# An antibody against MsrB, one variant at a time

A methionine on a strand of our target lay within reach of both antibody chains at once. It belonged to the peptide methionine sulfoxide reductase MsrB of Brucella melitensis biotype 1, and it makes a good landmark for us.

Here is the target sequence: MKYQKSAEAIAKLSAEQYRVTQENGTERPGTGEYLYNKEPGIYVDIVSGEPLFASSDKYESHCGWPSFTKPIERANVTELTDMSHGMVRTEVRSAHGDSHLGHVFPDGPVDRGGLRYCINSASLRFVPKDRMEAEGYGDYLDQVEG

And here is the starting antibody Fv: VH: QVQLQESGPGLVKPSETLSLTCTVSGFSIRRYLWHWVRQAPGKGLEWLGVISSKGTTRYNTPFTSRLTISVDTSKNQFSLKLSSVTAADTAVYYCARLPLGALDHWGQGTLVTVSS VL: EIVLTQSPDFQSVTPKEKVTITCRASQSVEMYLHWYQQKPDQSPKLLIKHVSRLESGIPSRFSGSGSGTDFTLTINSLEAEDAATYYCQQGKSVRVTFGQGTKLEIK

A model of the two together, with the target as the first chain:
Amino acid sequence: MKYQKSAEAIAKLSAEQYRVTQENGTERPGTGEYLYNKEPGIYVDIVSGEPLFASSDKYESHCGWPSFTKPIERANVTELTDMSHGMVRTEVRSAHGDSHLGHVFPDGPVDRGGLRYCINSASLRFVPKDRMEAEGYGDYLDQVEG
Amino acid sequence: QVQLQESGPGLVKPSETLSLTCTVSGFSIRRYLWHWVRQAPGKGLEWLGVISSKGTTRYNTPFTSRLTISVDTSKNQFSLKLSSVTAADTAVYYCARLPLGALDHWGQGTLVTVSS
Amino acid sequence: EIVLTQSPDFQSVTPKEKVTITCRASQSVEMYLHWYQQKPDQSPKLLIKHVSRLESGIPSRFSGSGSGTDFTLTINSLEAEDAATYYCQQGKSVRVTFGQGTKLEIK
């Protein structure tokens, strides 16, 4: 299955989803739909549907946004490093949907790779474990707890 | 796998311009910050400057008037030019990439000698 | 400019002993402190990133610790192949800086 950005997918975005994914916005901390979601499943790009993160890699960082230790599929996440504020900032985008996702930082749990993917809920759609096969994500079931 | 390789002349005359190119393979140059570092014989590491995938640069202060770093994303390359060189610019020159603040991959280094 | 000061500059060491190298930053670099090993005629090699995270393929006898401004590289049981020059580097600022280096030699 090839994932891509489509006009139909863009047309379905809410104003907040559009601002975040298409205009590099950041959702207000503490407000994201998936911030406290603990259900087993995966998070896919709201635009392309490409798989991005697994619930098993989600953790509570207390930063105000959903946080993950690694992407479920590294090829689906791209990094754009920028110096615009005198500091090193690393933006994370979906590779096929070209959606702004958030940023990655080196202050994550050391025993889980040391990285914190700090991701906007507005860029994601959650697929619960029991719906993964039906939606074509069966290949990722072994990466989901429960 | 990421590989970086420096290329350019190994001998440069005083007052001329030192010119080097770093060719990146195995990864897109668009993903990281790209650095030039040099090391004079028997000395420590000296950072020269950095370029982003968007072409934004920062240079070490002593080199601000002489150093130009550029990027060519279509060739997956970035380059260094250091003008008005003297014997003090004799060094091994390295290119390196910087994910999350660490220089995790370095080129093999190329010795550039500044001599008449 | 963030200045990194290493100690010692030079150390002659006996195999199998524990070696400690320190790096002090002139201001906080948070977790953006990294360690490199450089053998003669070779490029620097990343050993430890973000204070304590071992790079893939680096022996477990190497470890890193510290926070903020004070950092330590430890070699728990020195081997002959560990004779090299070691550098710390900060990457909190886009203007990268290195420590002056610590040379380890085998007695």
């Amino acid at each position: 299955m090839k994932y891509q950005k489509s006009a139909e997918a863009i047309a379905k975005l809410s104003a907040e989803q559009y601002r975040v994914t298409q205009e590099n916005g950041t959702e207000r901390p503490g407000t994201g739909e998936y911030l406290y979601n603990k259900e087993p499943g995966i998070y896919v790009d709201i635009v392309s549907g490409e798989p991005l993160f697994a619930s098993s890699d989600k953790y509570e960082s207390h930063c105000g946004w959903p946080s993950f230790t690694k992407p479920i599929e590294r090829a689906n996440v791209t990094e754009l490093t920028d110096m615009s504020h005198g500091m090193v900032r690393t933006e994370v985008r979906s590779a096929h949907g070209d959606s702004h996702l958030g940023h990655v930082f080196p202050d994550g749990p050391v025993d889980r790779g040391g990285l914190r993917y700090c991701i906007n809920s507005a860029s994601l759609r959650f697929v619960p474990k029991d719906r993964m096969e039906a939606e074509g994500y069966g290949d990722y079931l072994d990466q989901v707890e429960g | 796998q990421v590989q970086l390789q420096e290329s350019g002349p190994g001998l440069v005359k005083p007052s001329e311009t030192l010119s080097l190119t770093c060719t990146v393979s195995g990864f897109s140059i668009r993903r990281y910050l790209w650095h030039w570092v040099r090391q004079a014989p028997g000395k420590g590491l000296e950072w020269l400057g950095v370029i982003s995938s968007k072409g934004t640069t920062r240079y070490n202060t002593p080199f601000t008037s002489r150093l130009t770093i550029s990027v060519d994303t279509s060739k997956n390359q970035f380059s260094l030019k250091l003008s008005s060189v003297t014997a003090a610019d004799t060094a091994v020159y390295y290119c390196a990439r910087l994910p999350l603040g660490a220089l995790d991959h370095w080129g093999q280094g190329t010795l550039v000698t500044v001599s008449s | 400019e963030i200045v990194l000061t290493q100690s010692p500059d030079f150390q002659s060491v006996t195999p199998k002993e524990k070696v400690t190298i320190t790096c002090r930053a002139s201001q906080s670099v948070e977790m953006y402190l990294h360690w490199y090993q450089q053998k003669p005629d070779q490029s620097p090699k990343l050993l430890i990133k973000h204070v304590s995270r071992l790079e893939s393929g680096i022996p477990s006898r190497f470890s890193g610790s510290g926070s903020g401004t004070d950092f330590t590289l430890t070699i728990n049981s020195l081997e002959a192949e560990d004779a090299a020059t070691y550098y710390c580097q900060q990457g909190k600022s886009v203007r990268v800086t290195f420590g002056q280096g610590t040379k380890l030699e085998i007695k």

Antibody residues carry HC for heavy chain or LC for light chain, and unprefixed residues are the target's. Numbering runs sequentially along each chain. Every structure and verdict on binding was computed, and none was tested at the bench.

Our landmark, M83, began among HC L33, HC V50, HC T56, HC R58 and LC V94. Elsewhere, light-chain residues gathered around P106 in a target loop. Each variant was built on the best design so far, the incumbent, and compared with it.

## 1. HC R31L, HC Y32T and HC P99Y

We start with three replacements. HC R31 had rested on T78 and made a backbone hydrogen bond with T81, HC Y32 had grazed E79 and T81, and HC P99 had no lasting contact. By the model, this variant was far more likely to bind, and it became the incumbent. HC L31 bonded backbone to backbone with T81, while HC Y99 lay against E79 and hydrogen-bonded to it. A hydroxyl reaching that acidic residue plausibly helped, but the three replacements shared the credit.

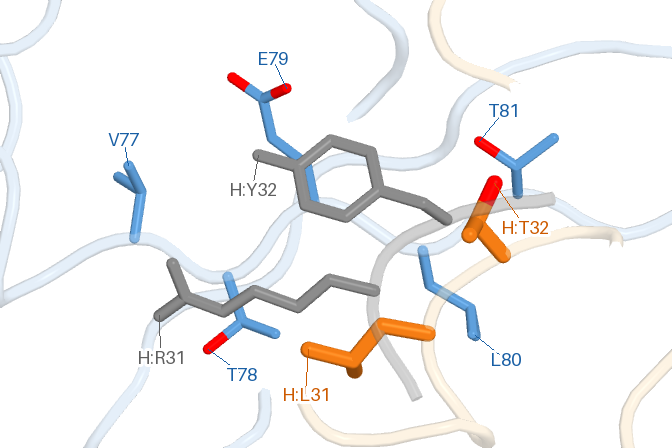
HC R31L and HC Y32T beside target residues V77 to T81, with old side chains gray, new ones orange and the target blue. The close-ups each come from a single predicted structure, whose polar contacts are dashed; the description keeps to bonds found in a majority of the models.

## 2. HC R30Y, HC I51F and LC R53H

HC R30 had only brushed L80, as HC I51 had M83, while LC R53 lay against G114. The predicted chance of binding hardly moved, so the incumbent stayed. HC Y30 settled on L80, HC F51 remained marginal, and LC H53 met G113. The added contact with L80 brought no net benefit.

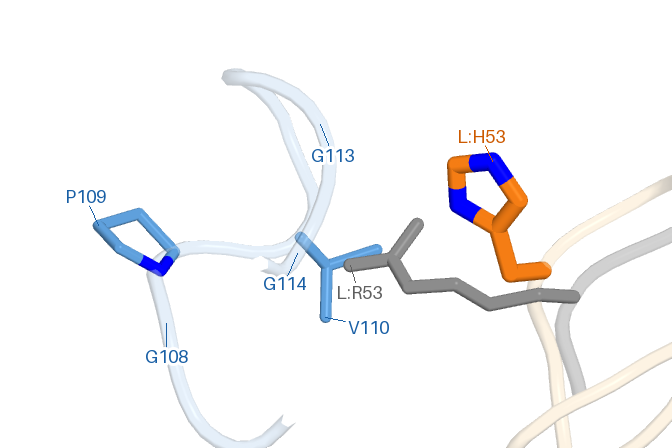
LC R53H near target residues V110, G113 and G114.

## 3. LC R53N

Here LC R53, which leaned on G114, became asparagine. The model found binding about as likely as before, and arginine was kept. LC N53 merely skimmed V110, G113 and G114, suggesting that the arginine's contact had been worth little.

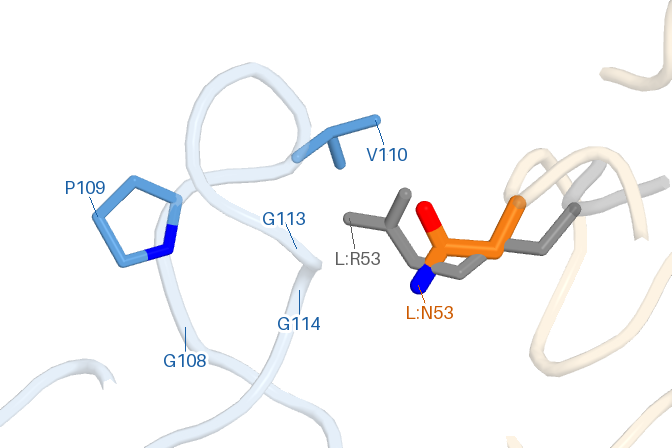
LC R53N with target residues G108 to V110, G113 and G114.

## 4. HC T32H

Histidine replaced HC T32, which scarcely reached T81. This variant was no more or less likely to bind, by the model, and was set aside. HC H32 contacted E79 and hydrogen-bonded to T81, but HC L33 lost V88 and LC R53 lost G114. Gains and losses may have cancelled.

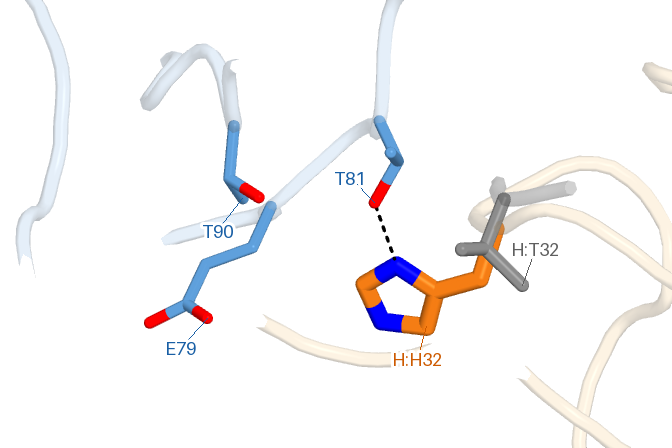
HC T32H beside target residues E79, T81 and T90.

## 5. LC M31V

Across the site, LC M31 had lain against P106 and D107. Valine made the design more likely to bind, by the model, and was carried forward. It kept both partners, while LC R53 shifted from G114 to G113. The contacts alone did not explain the gain; perhaps a short, branched side chain covered the proline with less flexibility to give up.

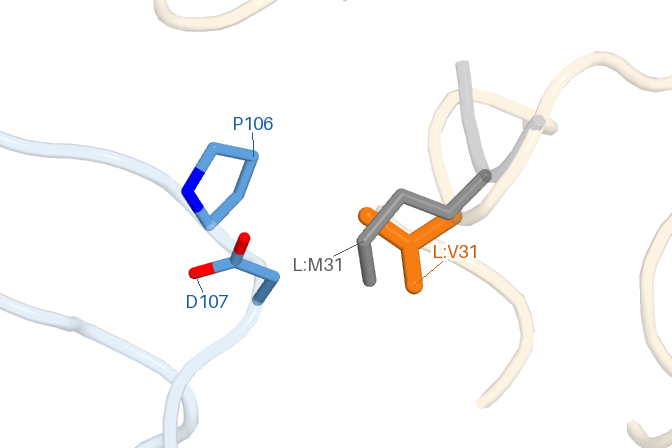
LC M31V against target residues P106 and D107.

## 6. HC T32H

Histidine was tried again on the new incumbent, where HC T32 still only grazed T81. Predicted binding was about as likely either way, and threonine stayed. HC H32 touched E79 and T81 and hydrogen-bonded to the latter, while HC L33 lost D82 and LC V31 lost D107. Again, it looked like an even trade.

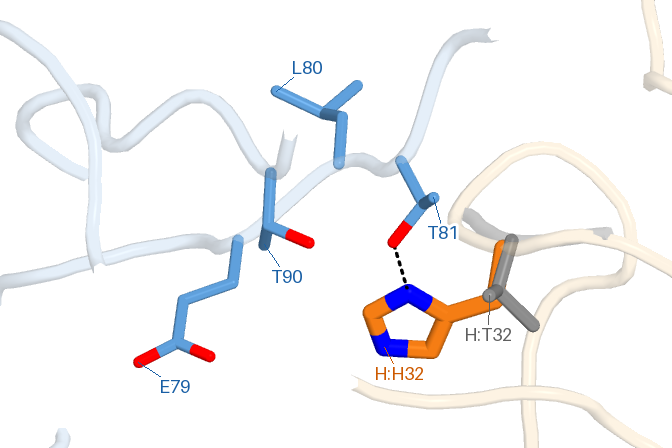
HC T32H with target residues E79 to T81 and T90.

## 7. LC V31I

LC V31, seated on P106 and D107, grew by one carbon. The model judged binding slightly less likely, so valine remained. Isoleucine had the same partners, but LC R53 moved its hydrogen bond from the backbone of V110 to that of G108. The extra bulk may have nudged the fit along this loop.

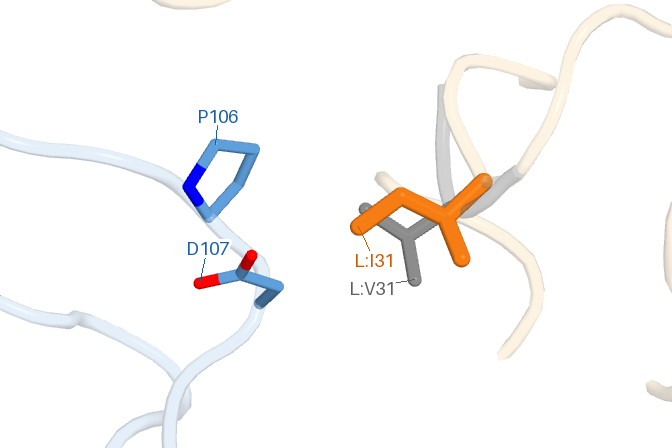
LC V31I beside target residues P106 and D107.

## 8. LC V31Y

Next, an aromatic ring replaced that valine against P106 and D107. The variant was less likely to bind, by the model, and was dropped. LC Y31 kept only D107; HC L100 also lost P106, and HC V50 lost M83. Tyrosine was probably too large to preserve the arrangement around the proline.

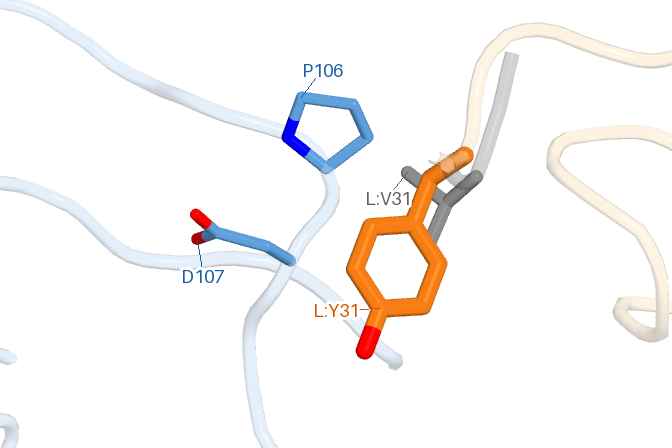
LC V31Y near target residues P106 and D107.

## 9. HC L31R, HC T32N and HC L100I

HC L31 had paired with the T81 backbone, HC T32 had brushed T81, and HC L100 had covered V104 and P106. Binding became far less likely in the model, and the incumbent stood. Yet HC R31 kept the backbone bond and added contact with L80, HC N32 stayed marginal, and HC I100 kept both partners. Losses elsewhere, HC L33 on D82 and the LC R53 bond to V110, hardly explained so large a fall, and no single replacement could be blamed.

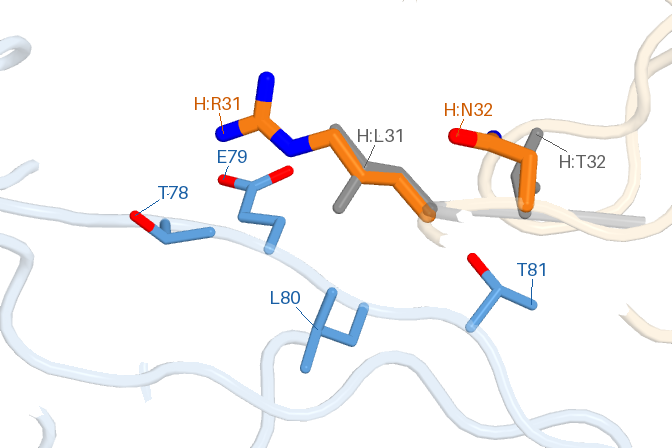
HC L31R and HC T32N along target residues T78 to T81.

## 10. LC V31N

A small polar residue now replaced LC V31 on P106 and D107. By the model, this lowered the likelihood of binding, and valine was retained. LC N31 hydrogen-bonded to the P106 backbone but gave up the packing, and HC L100 lost P106 too. Apparently the bond could not stand in for nonpolar contact with the proline.

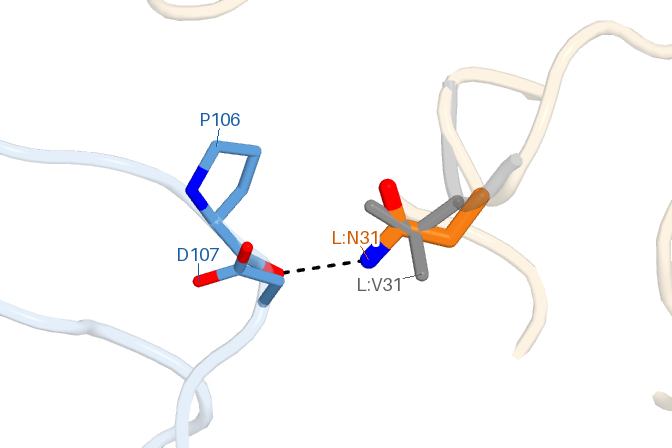
LC V31N with target residues P106 and D107.

## 11. HC L33M

HC L33 had spanned T81, D82, M83 and V88. With methionine there, the modelled chance of binding was essentially unchanged, and leucine stayed. HC M33 held all those partners except T81, and HC R58 took over from HC V50 on M83. Either greasy side chain seemed able to serve this patch.

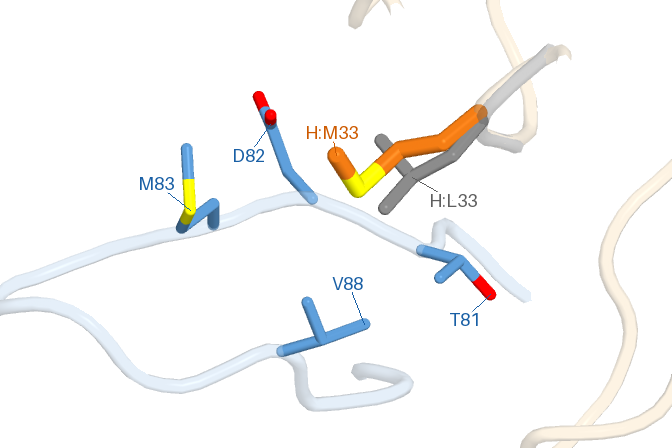
HC L33M among target residues T81, D82, M83 and V88.

## 12. HC L31N, HC S52W and LC S52I

Before these replacements, HC L31 had its backbone bond to T81, HC S52 skimmed D82 and M83, and LC S52 skimmed V110. The model rated the variant less likely to bind, and it was not kept. HC N31 preserved the bond and reached L80, HC W52 covered D82 to S84, and LC I52 met V110. However, HC L33 lost T81 and D82, and HC V50 lost M83. The bulky tryptophan may have displaced its neighbors, though it was not tested alone.

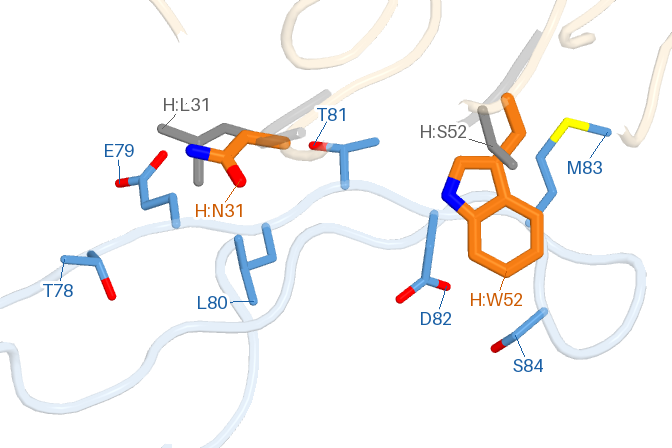
HC L31N and HC S52W along target residues T78 to S84.

## 13. HC K54I, HC Y99R and LC H50F

HC K54 had been at the fringe of D82, HC Y99 had lain on and bonded to E79, and LC H50 had rested on P106. This combination was far less likely to bind, by the model, and was discarded. HC I54 found no steady partner, and LC F50 kept P106. HC R99 formed a salt bridge with E79 but came close to the positive R74. That repulsion may have mattered, as may the loss of P106 by both HC L100 and LC V31.

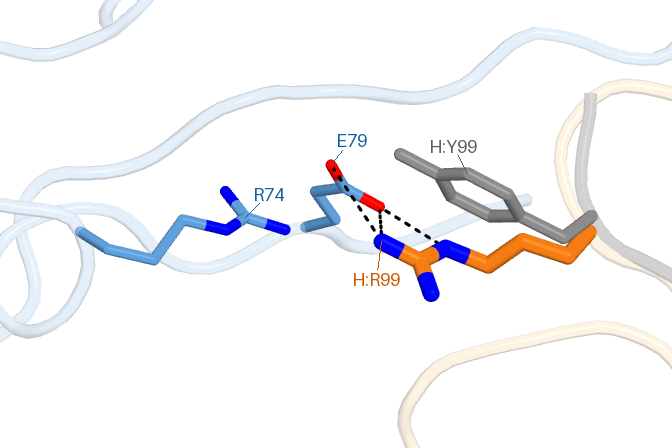
HC Y99R with target residues R74 and E79.

## 14. HC L31N

This time HC L31, backbone-bonded to T81, was replaced alone. The model saw no real difference in the likelihood of binding, so leucine remained. HC N31 touched L80 and kept the bond, which needs no particular side chain. That pointed to the other replacements, or the combination, as the trouble in variant 12.

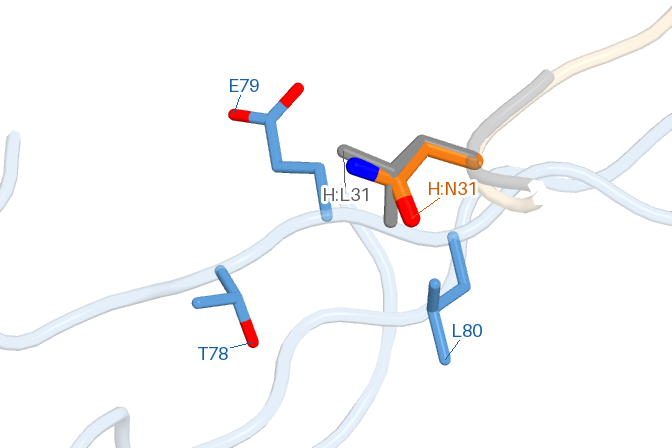
HC L31N beside target residues T78, E79 and L80.

## 15. LC R53F

In this incumbent, LC R53 hydrogen-bonded to the backbones of V110 and G113 and lay against G113. Phenylalanine left the design slightly more likely to bind, by the model, and was adopted. It gave up those bonds and spread over V110, G113 and G114. Glycines leave the backbone exposed, and a flat ring probably suited that surface a little better.

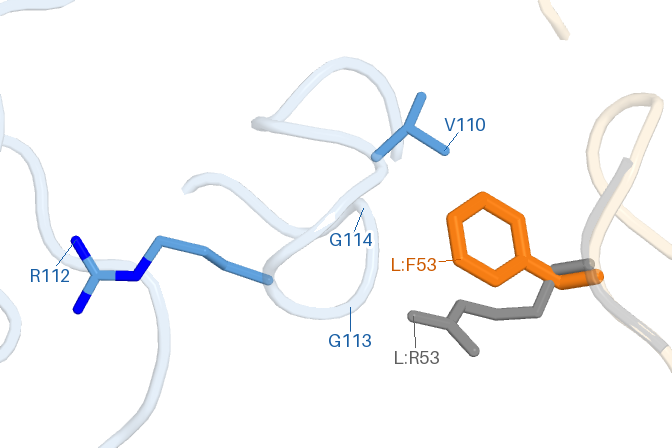
LC R53F near target residues V110, R112, G113 and G114.

## 16. HC S52D

Aspartate replaced HC S52, which had only glancing contact with D82 and M83. The computed prospects of binding stayed level, and serine was kept. HC D52 lay against M83 and bonded to its backbone, but HC L100 lost V104, possibly offsetting the gain.

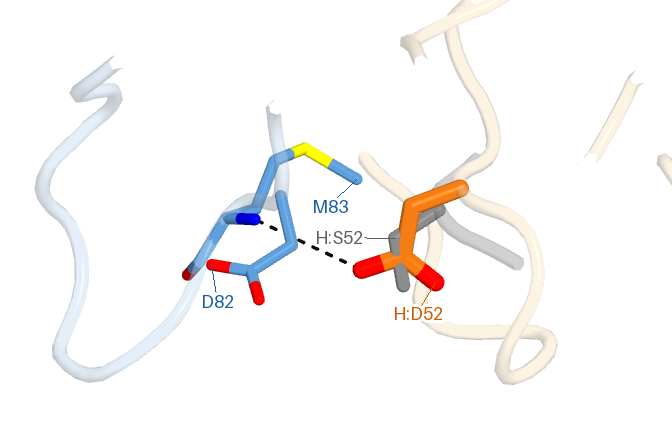
HC S52D beside target residues D82 and M83.

## 17. HC T32Y

HC T32, still scarcely meeting T81, reverted to the starting tyrosine. Binding was about equally likely in the model, and the incumbent held. Tyrosine also just grazed T81, suggesting that the gain in variant 1 owed more to HC R31L, HC P99Y or both.

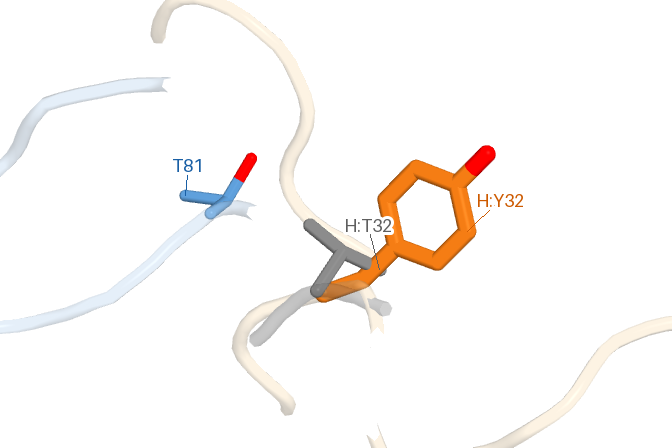
HC T32Y next to target residue T81.

## 18. HC L100Y

HC L100 had bridged V104 and P106. With tyrosine, the variant was less likely to bind, by the model, so leucine stayed. HC Y100 bonded to E79 and contacted T90, V104 and L115, but left P106, while HC Y99 stopped lying against E79. The new contacts seemingly did not repay uncovering the proline.

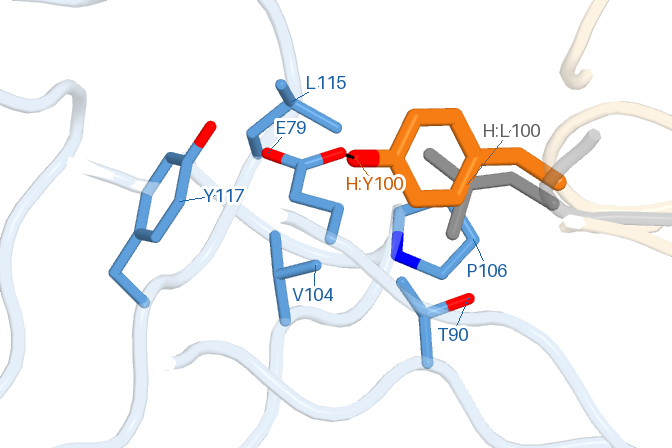
HC L100Y among target residues E79, T90, V104, P106 and L115.

## What the predictions favored

The best design was variant 15, carrying HC R31L, HC Y32T, HC P99Y, LC M31V and LC R53F. By the model, it was far more likely to bind than the start, and its interface was predicted with confidence.

Here is its sequence: VH: QVQLQESGPGLVKPSETLSLTCTVSGFSIRLTLWHWVRQAPGKGLEWLGVISSKGTTRYNTPFTSRLTISVDTSKNQFSLKLSSVTAADTAVYYCARLYLGALDHWGQGTLVTVSS VL: EIVLTQSPDFQSVTPKEKVTITCRASQSVEVYLHWYQQKPDQSPKLLIKHVSFLESGIPSRFSGSGSGTDFTLTINSLEAEDAATYYCQQGKSVRVTFGQGTKLEIK

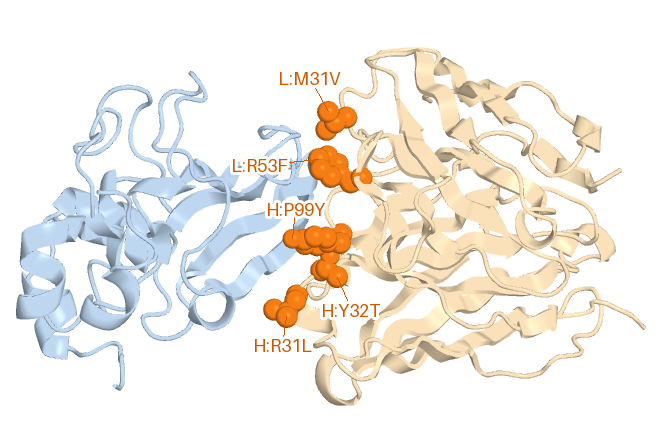
The whole final complex, with the target pale blue, the antibody pale orange and side chains that differ from the start as orange spheres.

So what did this target want? Along the strand, the predictions favored a design with a backbone bond from HC position 31 to T81, where leucine and asparagine did equally well, and a neutral hydrogen-bonding ring, HC Y99, on E79, although that tyrosine was never tested alone. M83 sat among HC L33, HC V50 and HC T56, with methionine also tolerated at HC position 33. Nearby, LC V94 covered V88 and HC K54 formed a salt bridge with D82.

Around P106, the predictions favored nonpolar side chains of modest size: valine at LC position 31 and leucine at HC position 100, alongside the rings of LC Y32 and LC H50. Over V110, G113 and G114, phenylalanine at LC position 53 held a slight edge.

They argued against a larger or polar residue at LC position 31 and tyrosine at HC position 100. Less certainly, since other replacements came along, they disfavored great bulk at HC position 52 and positive charge near R74. Extra hydrogen bonds from HC positions 32 and 52 brought no predicted gain, and every variant that lost packing on P106 was modelled as less likely to bind.